# Fitting a helical minibinder to an acyl carrier protein

The target was an acyl carrier protein from an uncultured Mailhella sp., possibly a single domain of it: MNKEKQVYSLLSDILGKDAEYLKSHASETGLWDSLKRIELVFALEEQFEVTFSPAQIAELKTVQNILDIVGKA

The starting binder had 90 residues: SLLRAAKAARRHLLRVDRMVAEPGVPVPLEVIRELERAVAELKVEKARAEASGERPGERMARNLVIAETLLGDFEKIMRAVREHNRRVGQ

In silico complex, binder last:
């Protein structure tokens, strides 16, 4: 399964929104609060075996941000 | 460790945040005290990490950002808890 598909599956599970909704809103902020942001950080790091930098955690505001980080890993 | 304390504090914050969303049901004092204990341990671990005197590595710096975020969430959630319980008690 490619990384993009895996990201949308994970986000769908945590946020309770389907993947098509998330795709159409990939550049929007406000899809999650700070508690959810930390949950996403833990889940993404575990699944993709990466460690987000302090700056990446602070700026984790959109689905596109996640795709950019995970895609370069 | 700092990360373990952060994960524990987050679990308690999520529990309380969900309870504040339930109209008509106060957050019990014992639940609030459990959250406060978890946050106190997080504060201890954060202070311990900062007291090392060394510049933190990337992983520790990441963990400090997580801890700081959760401490801010604690302050916001406790304000919400106090208002919620005041309203329910009327």
């Amino acid at each position: 399964m490619n990384k993009e598909k895996q990201v949308y599956s994970l986000l769908s599970d945590i946020l309770g929104k389907d993947a098509e909704y998330l795709k159409s809103h990939a550049s929007e902020t406000g899809l999650w609060d700070s508690l959810k942001r930390i949950e996403l950080v833990f889940a993404l790091e575990e699944q993709f075996e990466v460690t987000f930098s302090p700056a990446q955690i602070a700026e984790l505001k959109t689905v596109q941000n996640i795709l950019d980080i995970v895609g370069k890993a | 460790s700092l990360l373990r304390a952060a994960k524990a504090a987050r679990r308690h914050l999520l529990r309380v945040d969900r309870m504040v969303a339930e109209p008509g049901v106060p957050v019990p004092l014992e639940v609030i005290r459990e959250l406060e204990r978890a946050v106190a341990e997080l504060k201890v671990e954060k202070a311990r990490a900062e007291a090392s005197g060394e510049r933190p590595g990337e992983r520790m710096a990441r963990n400090l950002v997580i801890a700081e975020t959760l401490l801010g969430d604690f302050e916001k959630i406790m304000r919400a808890v106090r208002e919620h319980n005041r309203r329910v008690g009327q």

The site centered on a target helix presenting the hydrophobic residues L35, I38 and F42, with S34 at one end and E45 toward the other. Target T51, P54 and I57 formed an adjoining patch. Binder helix 1 lay along target L35, I38 and F42, while helix 3 ran from the adjoining patch to target S34.

Every structure and effect described here was predicted, and none rests on a binding measurement. Each mutant was made from and compared with the current lead, initially the starting design. Residues belong to the binder unless marked as the target's.

## The polar contacts of helix 3

A61Y/D73L was strongly disfavored by the calculation. A61 had rested against target P54, while D73 had hydrogen-bonded to target S34 and touched target L35. The mutant could not be placed on the target with confidence, so there were no new contacts to inspect. Either substitution might have crowded the interface.

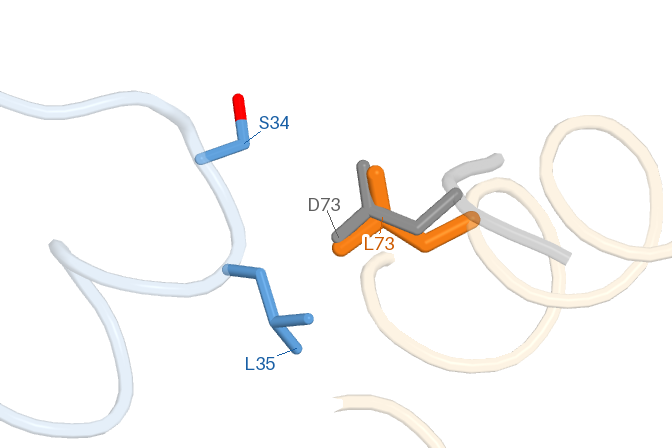
D73L is shown beside target S34 and L35, with the old side chain in gray, the new one in orange and target residues in blue. These views use one predicted model apiece and draw its polar contacts as dashes; only those that persist from model to model count as bonds in the text.

R62F/D73Y also came out far behind in the prediction. R62 had formed a salt bridge with target E45 and lain against target T51 and I57. Phenylalanine cannot pair with a charge, and tyrosine needs much more room than aspartate. Again no reliable binding arrangement emerged, leaving both explanations open.

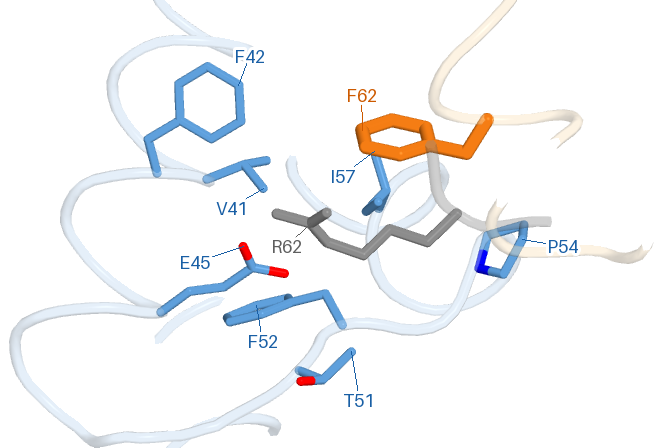
R62F is shown with target residues including E45, T51 and I57.

## The ridge of target L35, I38 and F42

With L14F/L70F, the design fell far behind the current lead. F14 kept the leucine's contact with target L35 and added target E39, while F70 kept target I38 and added target L35. Meanwhile R10 lost its hold on target I38. The rings reached more residues but may have disturbed how the helices sat together.

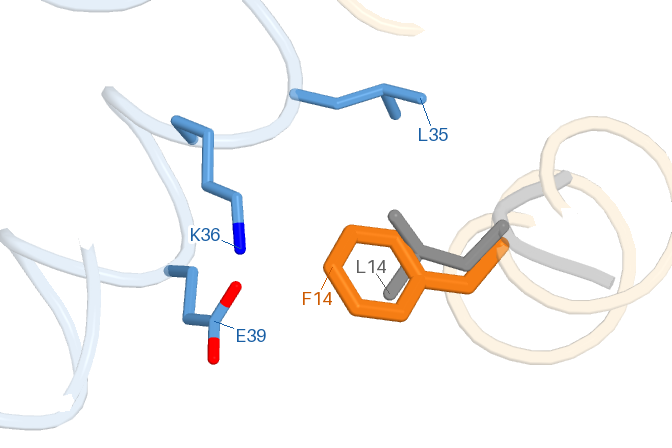
L14F appears alongside target L35, K36 and E39.

The calculation disfavored L14V/I66L. V14 still met target L35, and L66 retained the isoleucine's partners, target I38, F42 and I57. These unchanged contacts did not explain the loss, although a shorter or differently branched side chain can fill the same space less snugly.

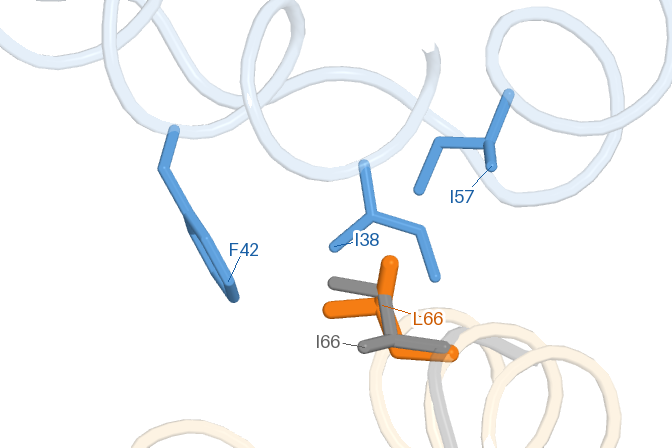
I66L is drawn with target I38, F42 and I57.

L14F/R62K came out behind as well. F14 only grazed target L35, K36 and E39, where leucine had sat firmly on the first of these. K62 preserved the salt bridge to target E45 and the contact with target I57, but exchanged target T51 for P54. Keeping the charge pair was thus not enough to protect this mutant.

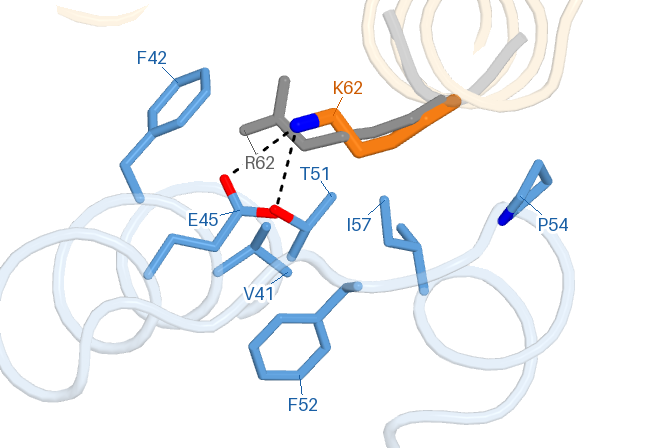
R62K is shown among target residues including E45, T51, P54 and I57.

E58T/I66L was heavily disfavored. Position 58 only brushed target S53 and P54 before and after, and position 66 kept target I38, F42 and I57, so the contacts offered no clear cause. Both mutants containing I66L had now lost ground, which suggested a preference for isoleucine without isolating it.

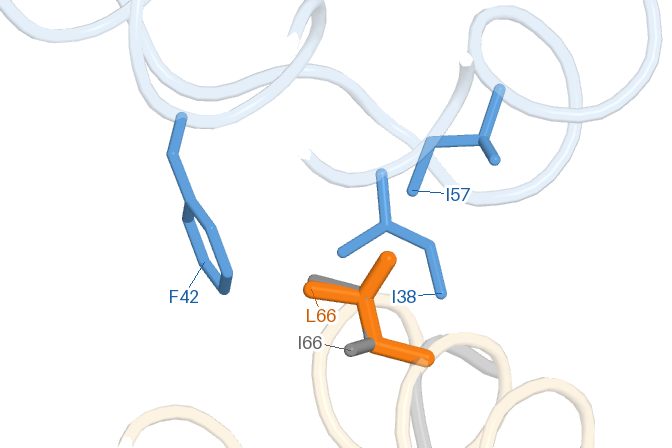
I66L is seen against target I38, F42 and I57.

## Around target S34 and L35

V31A/D73A came out far ahead in the prediction and became the current lead, with both mutations carried forward. Position 31, on helix 2, had no persistent target contact in either form. A73 gave up the hydrogen bond to target S34 and only skimmed target S34 and L35. Partly burying a carboxylate beside a leucine may have cost more than the hydrogen bond returned. Alanine would remove that cost without the bulk of the leucine and tyrosine tried earlier.

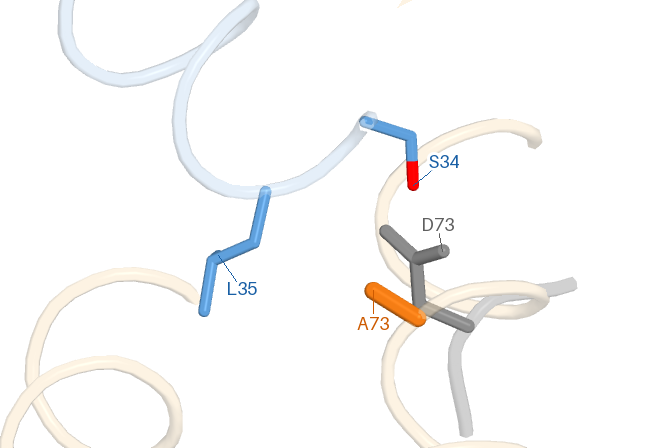
D73A is shown next to target S34 and L35.

Against this new lead, L13A/L70S was strongly disfavored. A13 no longer reached target L35, and S70 kept only a faint contact with target I38. A73 settled onto target L35, but D17 lost that residue and L14 lost the contact it made with target E39 in the lead. Removing both leucines probably left the hydrophobic ridge poorly covered.

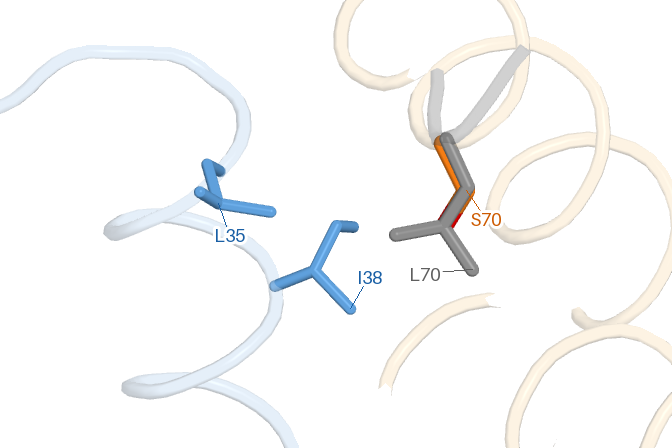
L70S is pictured with target L35 and I38.

E50A/T69I finished about level with the current lead and was not kept. Position 50 made no steady target contact, and I69 lay against target S34 and I38 as threonine had, suggesting that the hydroxyl was dispensable. Elsewhere D17 came close to the similarly charged target D33, and L14 lost target E39.

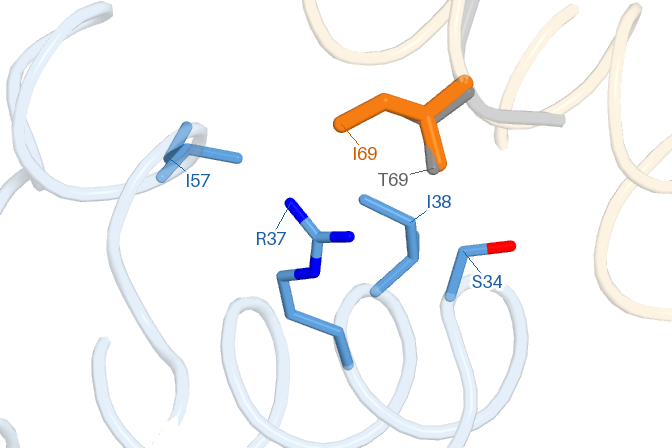
T69I is drawn beside target S34, R37, I38 and I57.

## The flanks of the interface

The calculation was largely indifferent to L3E/L14Y, so the lead stayed. Positions 3 and 7 both lost contact with target F42, Y14 retained target L35 and E39, and A73 gained target L35. Unless opposing effects cancelled, the start of helix 1 mattered little. The tolerated tyrosine also cautioned against blaming the earlier L14F results on ring size alone.

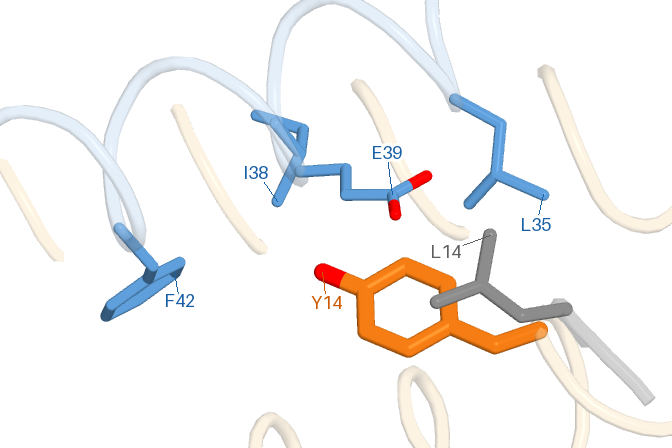
L14Y is shown with target L35, I38, E39 and F42.

E58D/R62Y landed far behind. The shorter D58 drew back from target P54. Y62 replaced the salt bridge to target E45 with a hydrogen bond, kept target I57, and traded target T51 and P54 for F52. L3 and L14 also lost target F42 and E39 respectively, and D17 approached target D33. A neutral ring may have been a poor substitute for flexible, charged arginine, though E58D could have contributed.

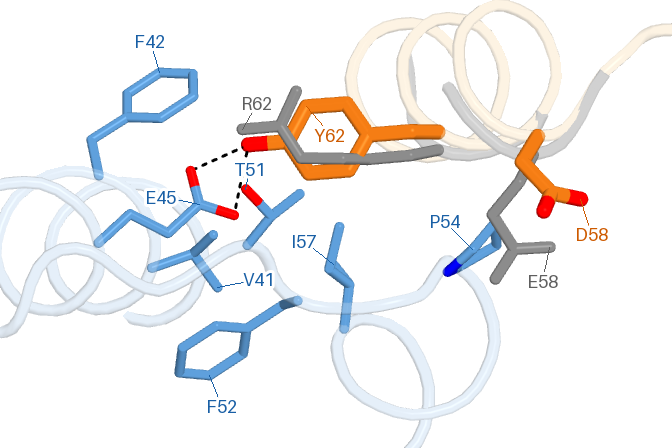
R62Y and E58D appear with target residues including E45, F52, P54 and I57.

E22R/R59E left the prediction essentially unchanged and was set aside. Neither loop position 22 nor helix 3 position 59 held a lasting contact with the target before or after, which fitted the lack of response to reversing their charges.

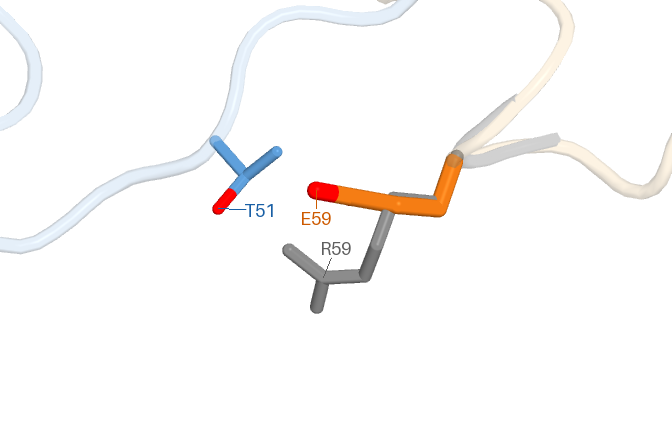
R59E is shown with target T51.

R10V/I77S was favored by the calculation, and both mutations passed into the current lead. R10 had lain across target I38 and F42, whereas V10 touched only the latter. S77 lost the isoleucine's glancing contact with target L35. A73 closed onto target L35, while D17 left it and neared target D33. A compact nonpolar residue may have suited the ridge better than a long charged one.

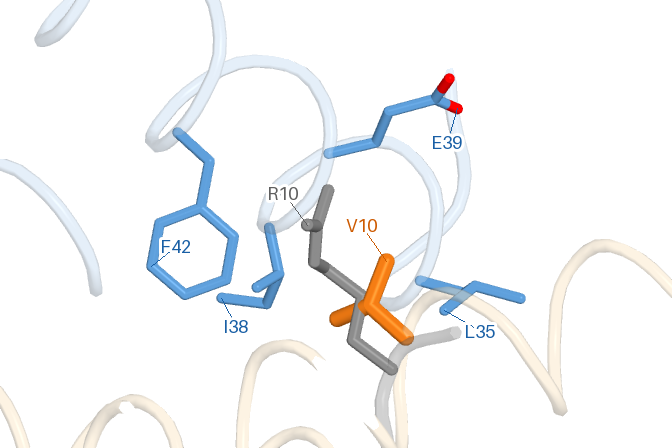
R10V is seen with target L35, I38, E39 and F42.

A31V/S77I, which restored two starting residues, came out about even and was not adopted. V31 made no steady target contact, I77 lightly touched target L35, and D17 regained that same residue. Because this mutant differed from the start only by R10V/D73A, those mutations appeared sufficient for the gains so far, with V31A and I77S probably passengers.

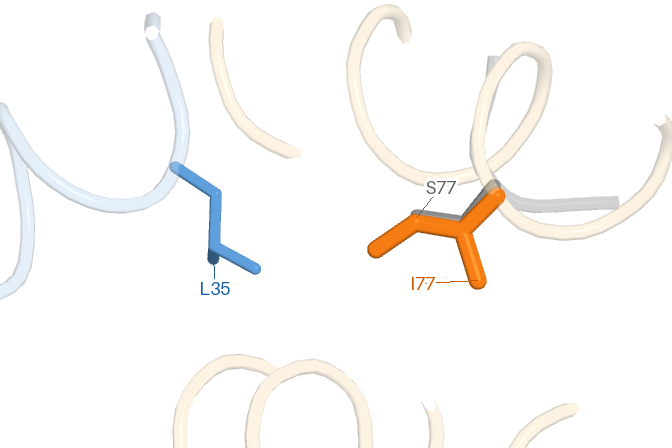
S77I is drawn with target L35.

## The faces of helices 1 and 3

The prediction put V10Y/E58D behind the current lead. Y10 spread over target L35, I38, E39 and F42, where valine had met only the last. D58 loosened from target P54, L3 lost target F42, and D17 moved away from target D33. The ring may have been too large for a close fit, but E58D had appeared in a disfavored mutant before and was equally suspect.

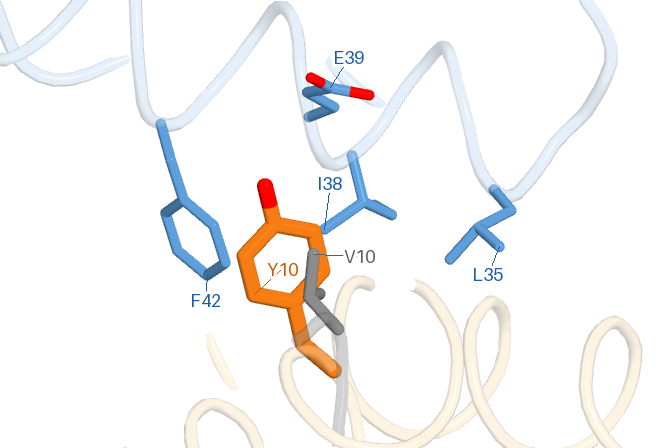
V10Y is pictured against target L35, I38, E39 and F42.

R59G/L70F was disfavored too. G59 lost a marginal contact with target T51, and F70 merely brushed target L35 and I38 in place of leucine's firm contact with the latter. I66 also lost target I38. Although R62 gained a hydrogen bond to the backbone of target F52 and D17 left target D33, poorer packing or glycine's tendency to loosen helices may have outweighed these changes.

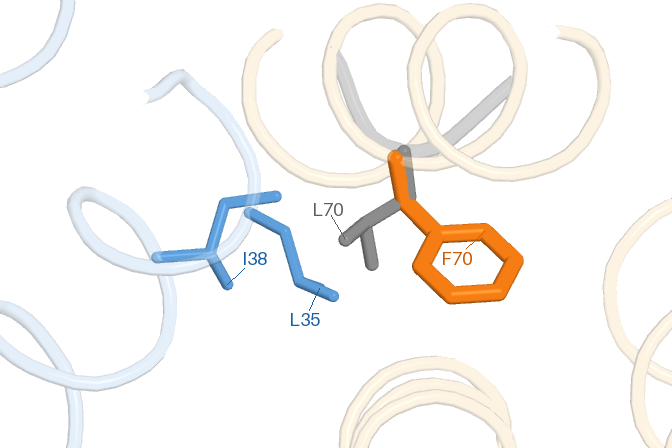
L70F is shown beside target L35 and I38.

L13P/E58P trailed the lead by a wide margin in the prediction. P13 lost target L35, P58 scarcely reached target P54, and L14 lost target L35 and E39. V10 shifted from target F42 to target L35 and I38, with A6 taking its place. Proline lacks the backbone hydrogen needed for helical hydrogen bonding, so one in each contacting helix probably distorted the binding face.

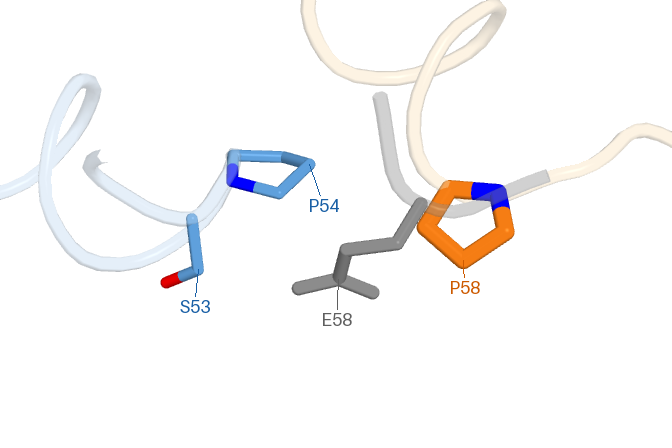
E58P appears with target S53 and P54.

The calculation strongly disfavored A6L/E75P. A6 had just reached target F42, but L6 made no steady contact, and position 75 made none in either form. L3 lost target F42, R62 lost target T51, and D17 moved away from target D33. Disruption of helix 3 by proline was a plausible indirect cause, though A6L could not be excluded.

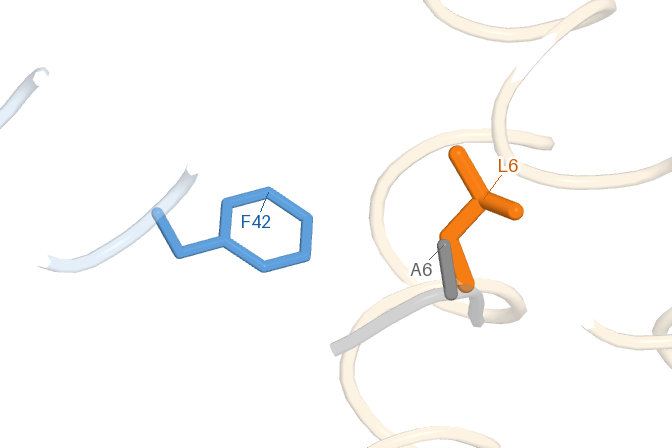
A6L is drawn with target F42.

L13R/L70V came out far behind. R13 still touched target L35, and V70 met target L35 as well as I38. Helix 1 rearranged its contacts: A6 replaced L3 on target F42, V10 gained target I38 and E39, L14 lost target L35, and D17 left target D33. A charge beside the ridge, or a shorter side chain at position 70, may have spoiled the fit.

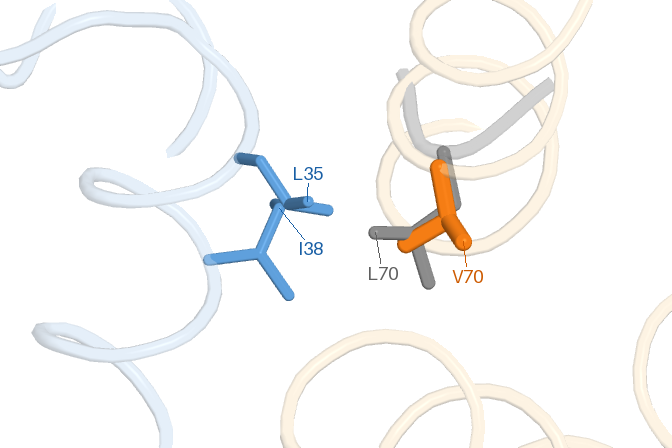
L70V is shown against target L35 and I38.

## The interface as a whole

The best design overall carried R10V/V31A/D73A/I77S and came out far ahead of the start, with a confidently predicted interface: SLLRAAKAAVRHLLRVDRMVAEPGVPVPLEAIRELERAVAELKVEKARAEASGERPGERMARNLVIAETLLGAFEKSMRAVREHNRRVGQ

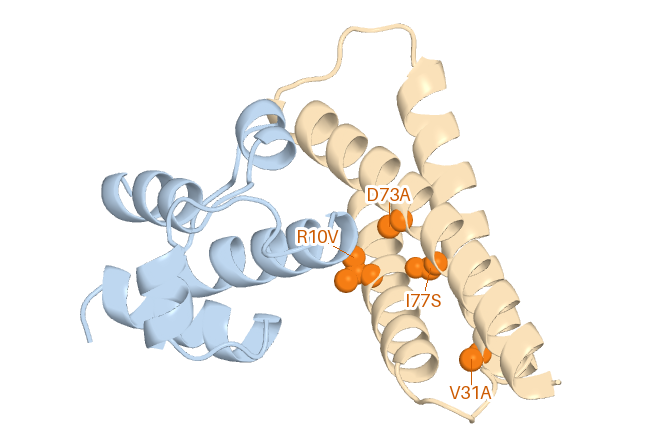
The final complex is shown with the target in pale blue, the binder in pale orange and the side chains that differ from the start as orange spheres.

The predictions favored a closely fitted nonpolar face over the target's hydrophobic residues. L13 and L14 covered target L35, I66 and L70 covered target I38, V10 and I66 met target F42, and V65 lay on target P54 and I57. The clearest preferences were for alanine at position 73, even at the price of a hydrogen bond, and compact valine at position 10. Arginine was favored at position 62, where it paired with target E45 while lying along the neighboring patch, and glutamate was retained at position 58, against target P54.

Every mutant that replaced L13, E58, R62, I66 or L70 was disfavored, although paired mutations left the individual costs uncertain. Glutamate at position 3, tyrosine at 14 and isoleucine at 69 appeared tolerated. The predictions argued against bulky residues at position 73, polar replacements for L13 and L70, and proline or glycine within the contacting helices. Above all, they favored side chains that fitted the ridge over ones that simply touched more of it.